Design review: an antibody Fv against a bacterial Tail X family protein

The starting design was an antibody Fv that sat against the N-terminal strand of a bacterial Tail X family protein. All structures and changes in binding described here were computed, not measured.

Target: MIIYTTKDGDMLDHICWKHYGTESAVPEVLEANPGLVDLGAVLEAGVEIILPEIATPEPDQGTSLWD

Starting design: VH: QVQLQESGPGLVKPSETLSLTCTVSGGSVSEARTYWGWIRQPPGKGLEWIGSIYSSGSTYYNPSLKSRVTISVDTSKNQFSLKMNSMTAADTAVYYCARSAFPEIEEGFYEYYGSFDYWGQGTLVTVSS VL: QSALTQPPSVSGAPGQRVAISCTGSSANFGDSLTAHWYQQLPRTAPKLLIYGNDKRPSGVPDRFSGSQSGTSASLVITGLQPEDEADYFCQSYLYRTNTSVFGTGTKVTVL

Numbering is sequential along each chain. In CDR-H3, heavy-chain Gly108, Tyr110 and Tyr112 formed backbone hydrogen bonds with target Thr5, Ile3 and Met1, respectively. Heavy-chain Phe102 and Phe109 supplied aromatic packing, while heavy-chain Arg33 and Glu107 formed salt bridges with target Glu48 and Lys7. Each candidate was made from the best design so far, called the parent.

Candidate 1. Judged against the parent, heavy-chain p.Glu106Asp with light-chain p.Ala35Val and p.Pro57Ala had a far looser predicted hold. Heavy-chain Glu106 had only grazed target Lys18, and neither light-chain residue had made steady contact. The variant could not be placed reliably, and these sparse contacts did not explain the loss.

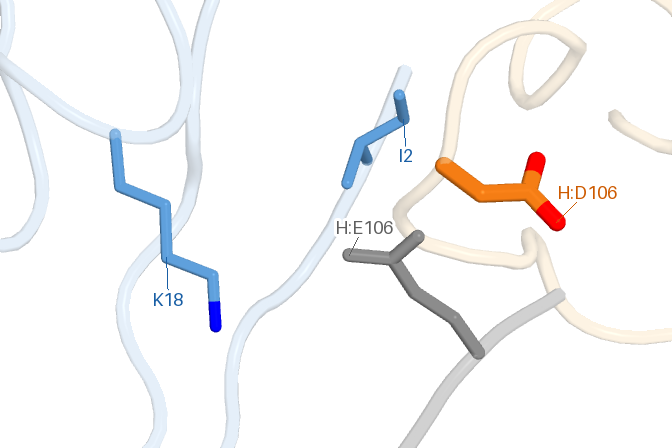
Heavy-chain p.Glu106Asp overlaid on the parent's pose, with the old side chain gray, the new one orange, and target Ile2 and Lys18 blue. Each close-up shows one of several predicted models, with close polar atoms joined by dashes; the text counts only contacts that most of the models share.

Candidate 2. The set of heavy-chain p.Arg33Lys, p.Glu107Asp and p.Phe109Lys underperformed the parent in predicted binding. The first two mutations preserved charge but altered the reach of salt-bridging side chains. The third put a charge where a ring had lain against target Ile2, Tyr4, Lys18, His19 and Leu51. That seemed the harshest change, but it was not isolated and no dependable pose emerged.

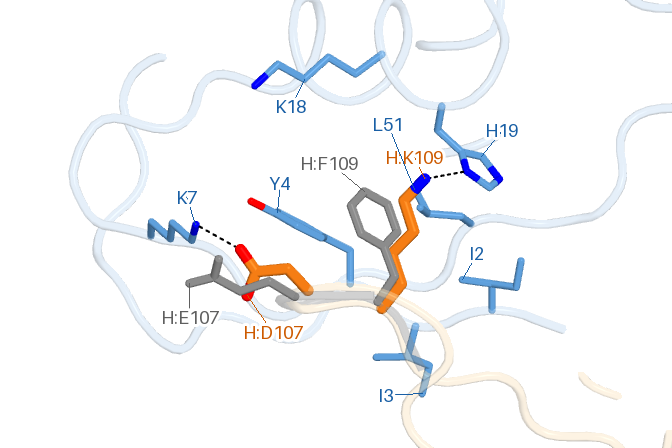
Heavy-chain p.Phe109Lys and p.Glu107Asp with target Ile2, Tyr4, Lys7, Lys18, His19 and Leu51.

Candidate 3. Following heavy-chain p.Ala101Ser, p.Phe102Ala and p.Glu111Tyr, the Fv was expected to bind less tightly. Heavy-chain Phe102 had covered target Met1 and Ile3, heavy-chain Glu111 had touched target Ile2, and the replaced alanine had no steady partner. Removing the ring plausibly cost hydrophobic packing, although the new pose was uncertain.

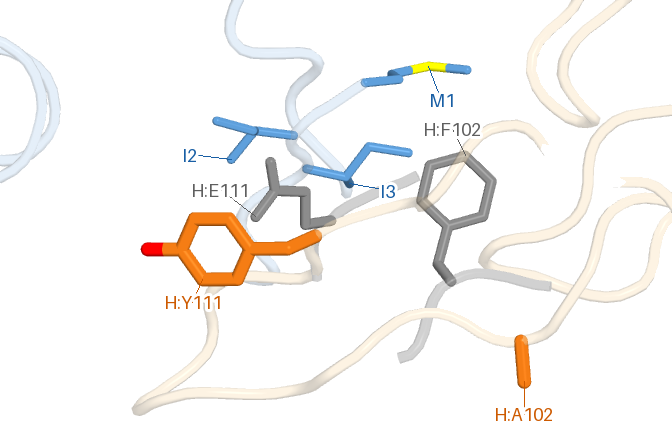
Heavy-chain p.Glu111Tyr and p.Phe102Ala with target Met1, Ile2 and Ile3.

Candidate 4. With heavy-chain p.Pro103Thr and p.Glu107Asp plus light-chain p.Tyr95Trp, modelled binding was far stronger, and this became the parent. The shorter aspartate kept the salt bridge to target Lys7 without the earlier packing. The tryptophan, in CDR-L3, offered target Met1 a broader ring, while the threonine, like the proline, made no steady contact. Heavy-chain Tyr110 gained packing against target Ile3, and heavy-chain Arg33 lost its bridge to target Glu48. No single mutation could be credited.

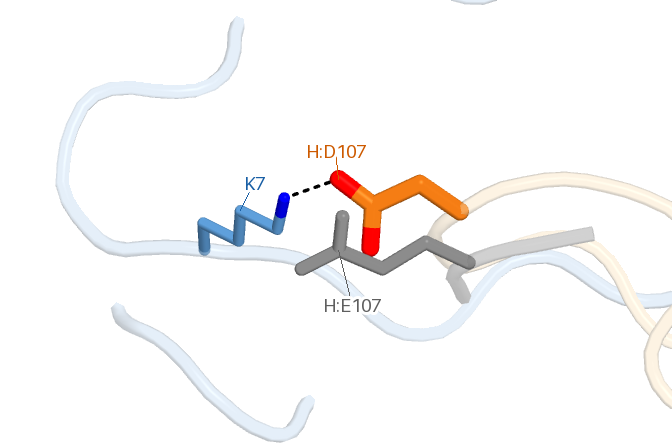
Heavy-chain p.Glu107Asp with target Lys7.

Candidate 5. Light-chain p.Asp31Gly left the predicted hold about as firm as that of the parent, which was retained. Neither residue at this CDR-L1 position steadily touched the target, suggesting that the acid was dispensable.

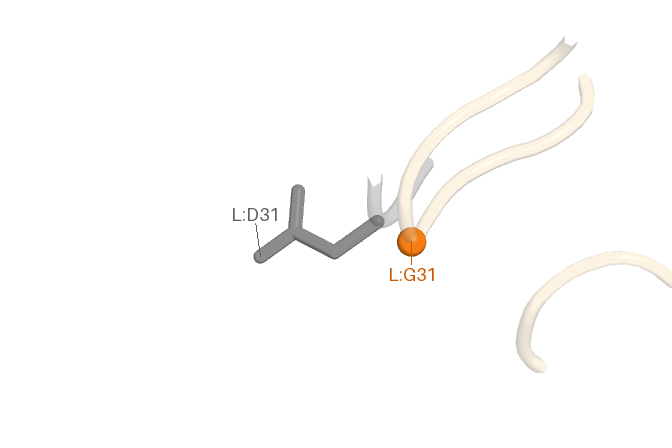
Light-chain p.Asp31Gly, with no target residue near enough to draw.

Candidate 6. Heavy-chain p.Asp107Lys and p.Tyr110Ile with light-chain p.Trp95Phe fell far short of the parent in predicted binding. The charge reversal probably turned attraction to target Lys7 into repulsion, and the other mutations shrank side chains that had met target Ile3 and Met1. Their effects could not be separated, and the pose was unresolved.

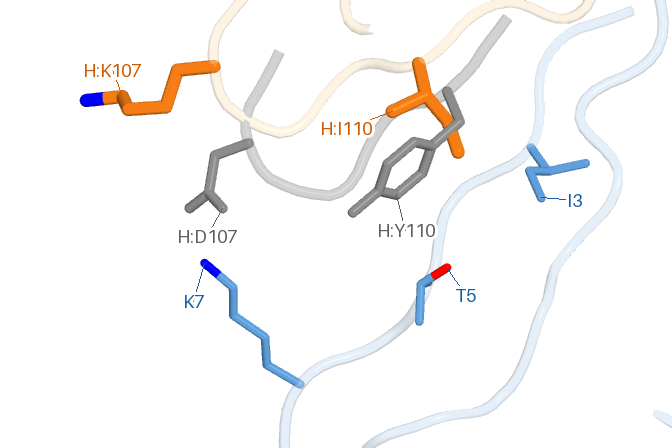
Heavy-chain p.Tyr110Ile and p.Asp107Lys overlaid on the parent's pose, with target Ile3, Thr5 and Lys7.

Candidate 7. After heavy-chain p.Tyr110Phe, the Fv was expected to bind about as tightly as the parent, and the mutation was not kept. Both the backbone hydrogen bond and the packing with target Ile3 survived, so the hydroxyl appeared to add little.

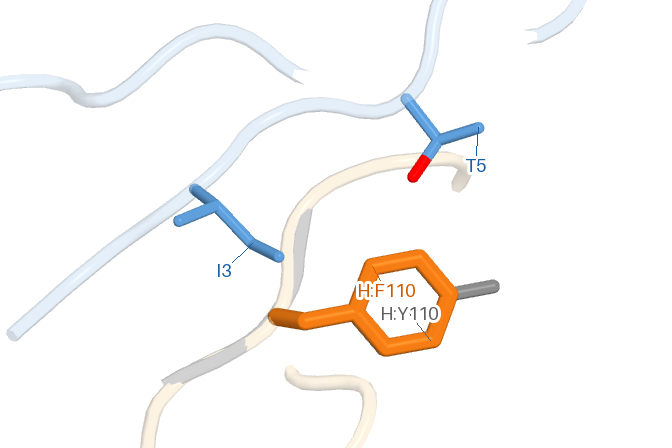
Heavy-chain p.Tyr110Phe with target Ile3 and Thr5.

Candidate 8. For heavy-chain p.Phe102Arg and p.Glu111Tyr with light-chain p.Thr99Ile, computed binding was far weaker. The arginine kept contact with target Ile3 and bridged to target Glu48, but left target Met1. The tyrosine retained contact with target Ile2 and added packing and a hydrogen bond at target Met1. The light-chain position still made no steady contact. Heavy-chain Arg33 and Tyr110 both lost packing against target Ile3, so the new polar bonds apparently failed to repay the disrupted hydrophobic fit.

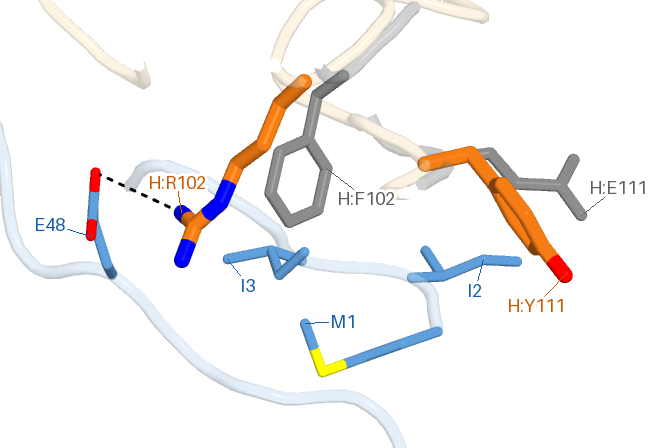
Heavy-chain p.Phe102Arg and p.Glu111Tyr with target Met1, Ile2, Ile3 and Glu48.

Candidate 9. Compared with the parent, heavy-chain p.Phe102Trp, p.Gly108Ile and p.Glu111Met gave a much looser predicted hold. The original residues had lined the target strand, meeting its Met1, Ile2, Ile3 and Thr5. Extra bulk may have crowded the backbone pairing, but no trustworthy pose was available to show this.

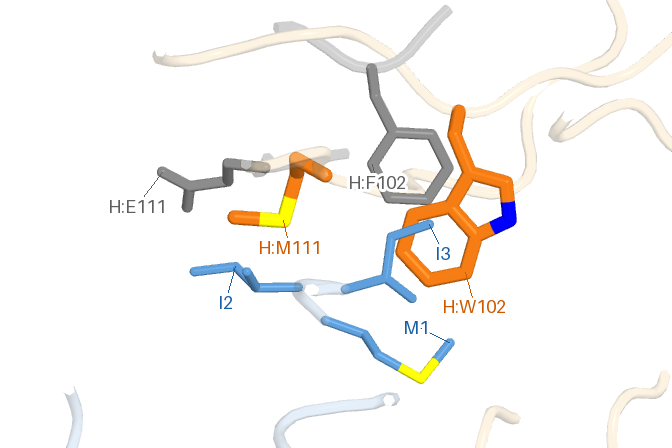
Heavy-chain p.Phe102Trp and p.Glu111Met with target Met1, Ile2 and Ile3.

Candidate 10. Heavy-chain p.Arg33Gly and p.Phe102Pro with light-chain p.Trp95Tyr greatly underperformed the parent in modelled binding. The set removed two side chains from target Ile3 and reduced the aromatic cover of target Met1. Proline may also have distorted CDR-H3, though the variant's placement was uncertain.

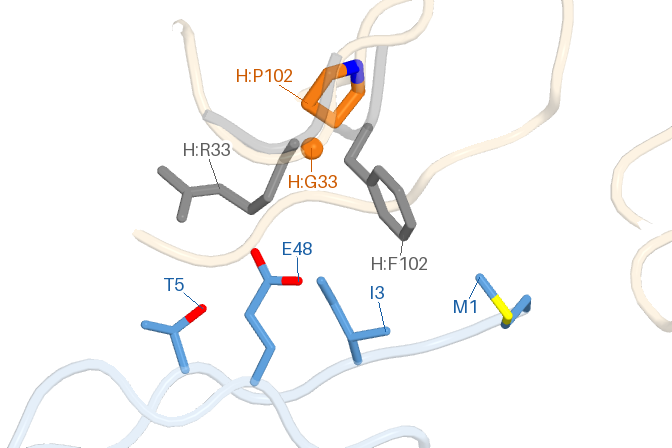
Heavy-chain p.Arg33Gly and p.Phe102Pro overlaid on the parent's pose, with target Met1, Ile3, Thr5 and Glu48.

Candidate 11. Following heavy-chain p.Phe102Trp alone, the Fv was predicted to bind far less tightly. The larger ring touched target Ile2 as well as Met1 and Ile3. Target Glu48 regained its salt bridge with heavy-chain Arg33 but lost a hydrogen bond from heavy-chain Tyr54 in CDR-H2. Tryptophan may therefore have fitted only by disturbing its neighbours.

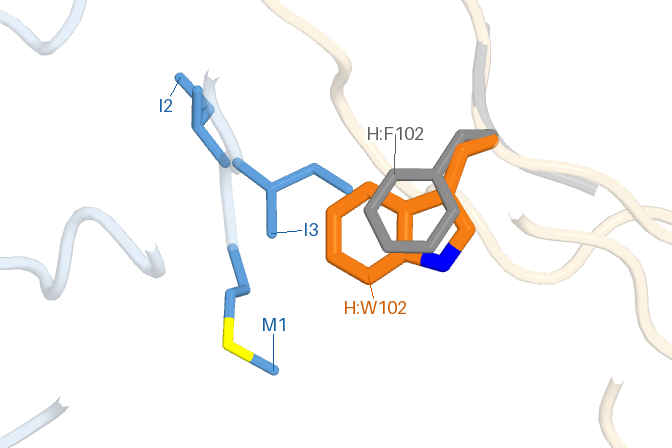
Heavy-chain p.Phe102Trp with target Met1, Ile2 and Ile3.

Candidate 12. With heavy-chain p.Tyr35Gly, p.Ile105Val and p.Asp107Ser, computed binding was much weaker than the parent's. The tyrosine had brushed target Met1, the isoleucine had rested against target Ile2, and the aspartate had paired with target Lys7. Lost bulk and lost charge could both have mattered, and no reliable pose distinguished them.

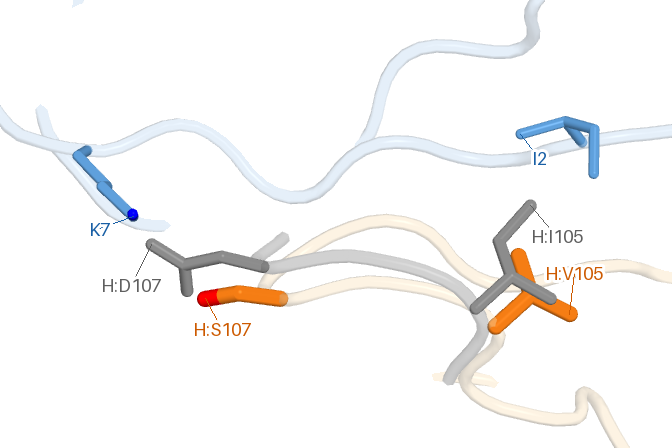
Heavy-chain p.Asp107Ser and p.Ile105Val with target Ile2 and Lys7.

Candidate 13. Heavy-chain p.Ile105Val alone loosened the predicted hold. Valine, one carbon shorter, no longer steadily reached target Ile2. Heavy-chain Arg33 recovered its salt bridge with target Glu48, but this apparently did not compensate for the missing hydrophobic contact.

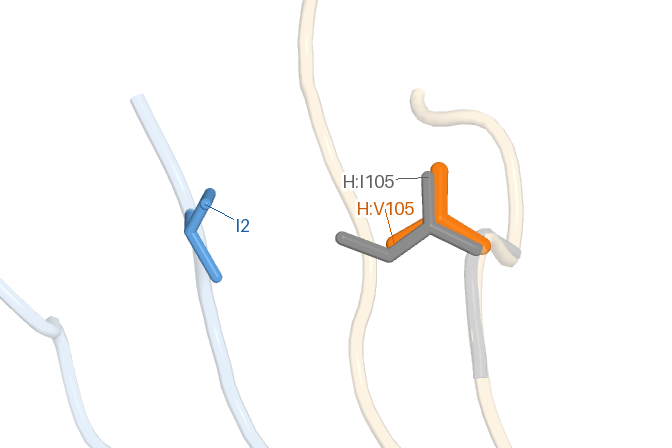
Heavy-chain p.Ile105Val with target Ile2.

Candidate 14. The set of heavy-chain p.Phe102Arg, p.Ile105Val and p.Gly108Lys stood far below the parent in predicted binding. The arginine traded target Met1 for a bridge to target Glu48, and the valine scarcely reached target Ile2. The lysine kept the backbone bond and lay along target Tyr4, Thr5 and Lys7. Light-chain Tyr93 and Trp95 gained contacts, but heavy-chain Arg33 and Tyr110 lost packing with target Ile3, as did heavy-chain Phe109 with target Lys18. Those losses probably outweighed the gains.

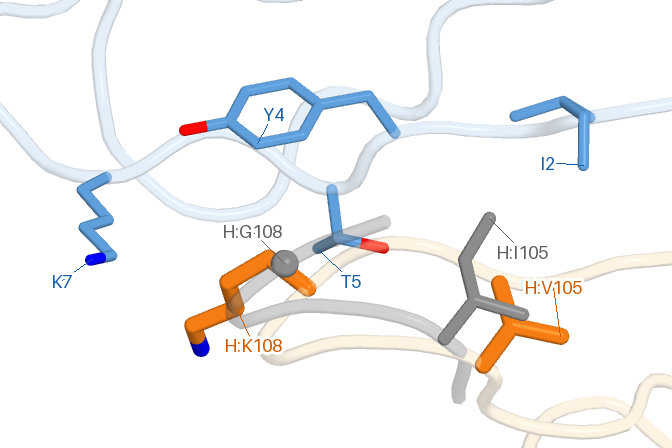
Heavy-chain p.Gly108Lys and p.Ile105Val with target Ile2, Tyr4, Thr5 and Lys7.

Candidate 15. After heavy-chain p.Gly108Ser, the Fv was expected to bind more tightly, and it became the parent. Serine preserved the backbone bond to target Thr5 and added contact with target Tyr4, while light-chain Trp95 reached target Ala32. A small side chain seemed to fill spare room without upsetting the strand pairing.

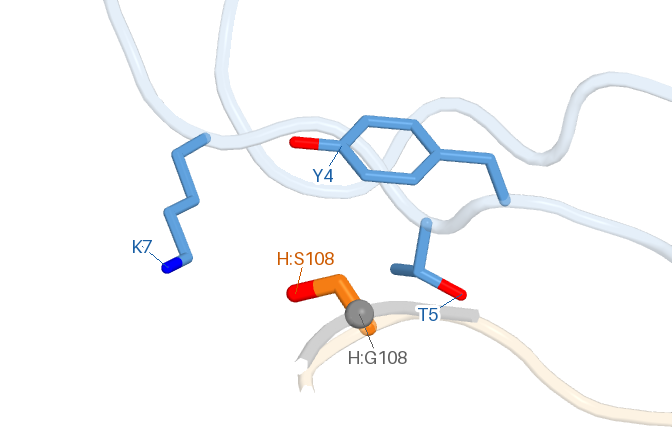
Heavy-chain p.Gly108Ser with target Tyr4, Thr5 and Lys7.

Candidate 16. For heavy-chain p.Arg33Tyr, modelled binding was stronger, and the mutation was carried forward. In the parent, this CDR-H1 arginine had leaned against target Ile3. Tyrosine kept that contact, lay against target Glu48 and hydrogen-bonded to target Thr5. A rigid ring with a polar tip plausibly suited this mixed surface.

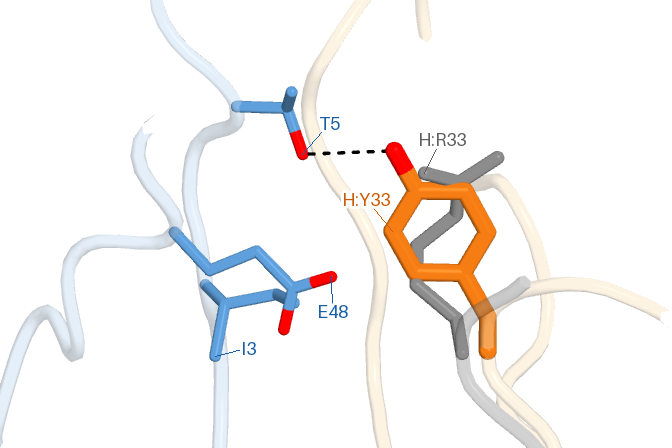
Heavy-chain p.Arg33Tyr with target Ile3, Thr5 and Glu48.

Candidate 17. Judged against the parent, heavy-chain p.Phe102Glu had a far looser predicted hold. Packing against target Met1 and Ile3 gave way to a negative charge near target Glu48, a likely source of repulsion. Heavy-chain Tyr33 and Tyr110 also lost packing with target Ile3, and heavy-chain Ile105 with target Ile2.

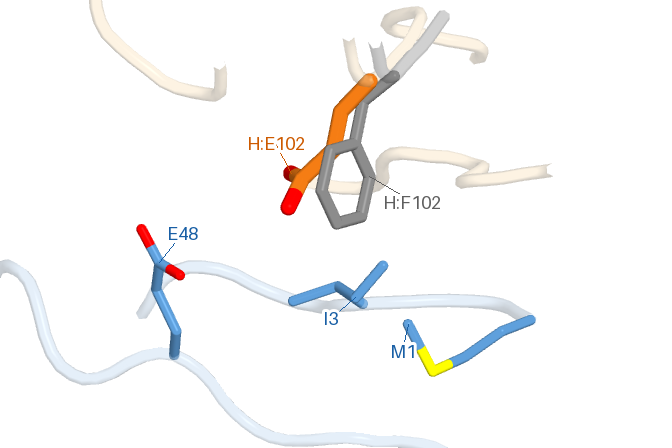
Heavy-chain p.Phe102Glu with target Met1, Ile3 and Glu48.

The best design overall was candidate 16, with a confidently modelled interface and far stronger predicted binding than the start. It carried heavy-chain p.Arg33Tyr, p.Pro103Thr, p.Glu107Asp and p.Gly108Ser, and light-chain p.Tyr95Trp.

Final design: VH: QVQLQESGPGLVKPSETLSLTCTVSGGSVSEAYTYWGWIRQPPGKGLEWIGSIYSSGSTYYNPSLKSRVTISVDTSKNQFSLKMNSMTAADTAVYYCARSAFTEIEDSFYEYYGSFDYWGQGTLVTVSS VL: QSALTQPPSVSGAPGQRVAISCTGSSANFGDSLTAHWYQQLPRTAPKLLIYGNDKRPSGVPDRFSGSQSGTSASLVITGLQPEDEADYFCQSYLWRTNTSVFGTGTKVTVL

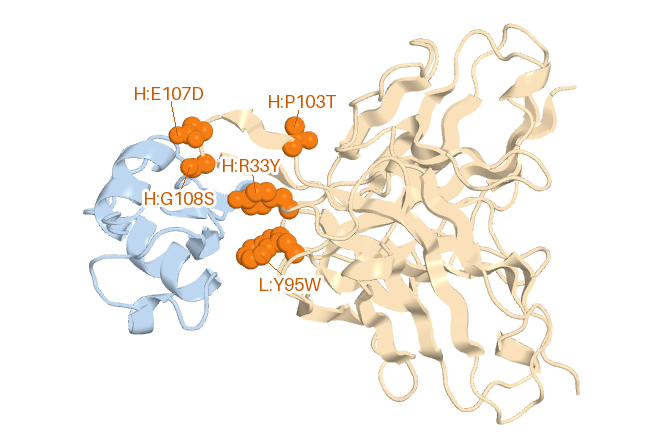
The final complex, with the target pale blue, the Fv pale orange, and side chains differing from the start as orange spheres.

The predictions favored a binder that paired with the target's first strand through the backbone of heavy-chain positions 108, 110 and 112, then fitted closely around that strand's side chains. On the heavy chain, they preferred Phe102 over target Met1 and Ile3, Ile105 against target Ile2, a small Ser108 beside target Tyr4, and Tyr33 across target Ile3, Thr5 and Glu48. Either tyrosine or phenylalanine served at heavy-chain position 110.

The best model also had an acid at heavy-chain position 107 facing target Lys7, heavy-chain Phe109 against target Tyr4, Lys18, His19 and Leu51, and heavy-chain Tyr54 hydrogen-bonded to target Glu48. Light-chain Trp95 covered target Met1, Ala32, Ile50 and Pro52. None of these four was tested alone.

The predictions argued against enlarging or charging heavy-chain Phe102 and against shortening heavy-chain Ile105. Shrinking that phenylalanine, putting a bulky residue at heavy-chain position 108 and removing the neighbouring acid at 107 also fared poorly, though each was tried only in combination. A salt bridge to target Glu48 never made up for lost packing along the strand.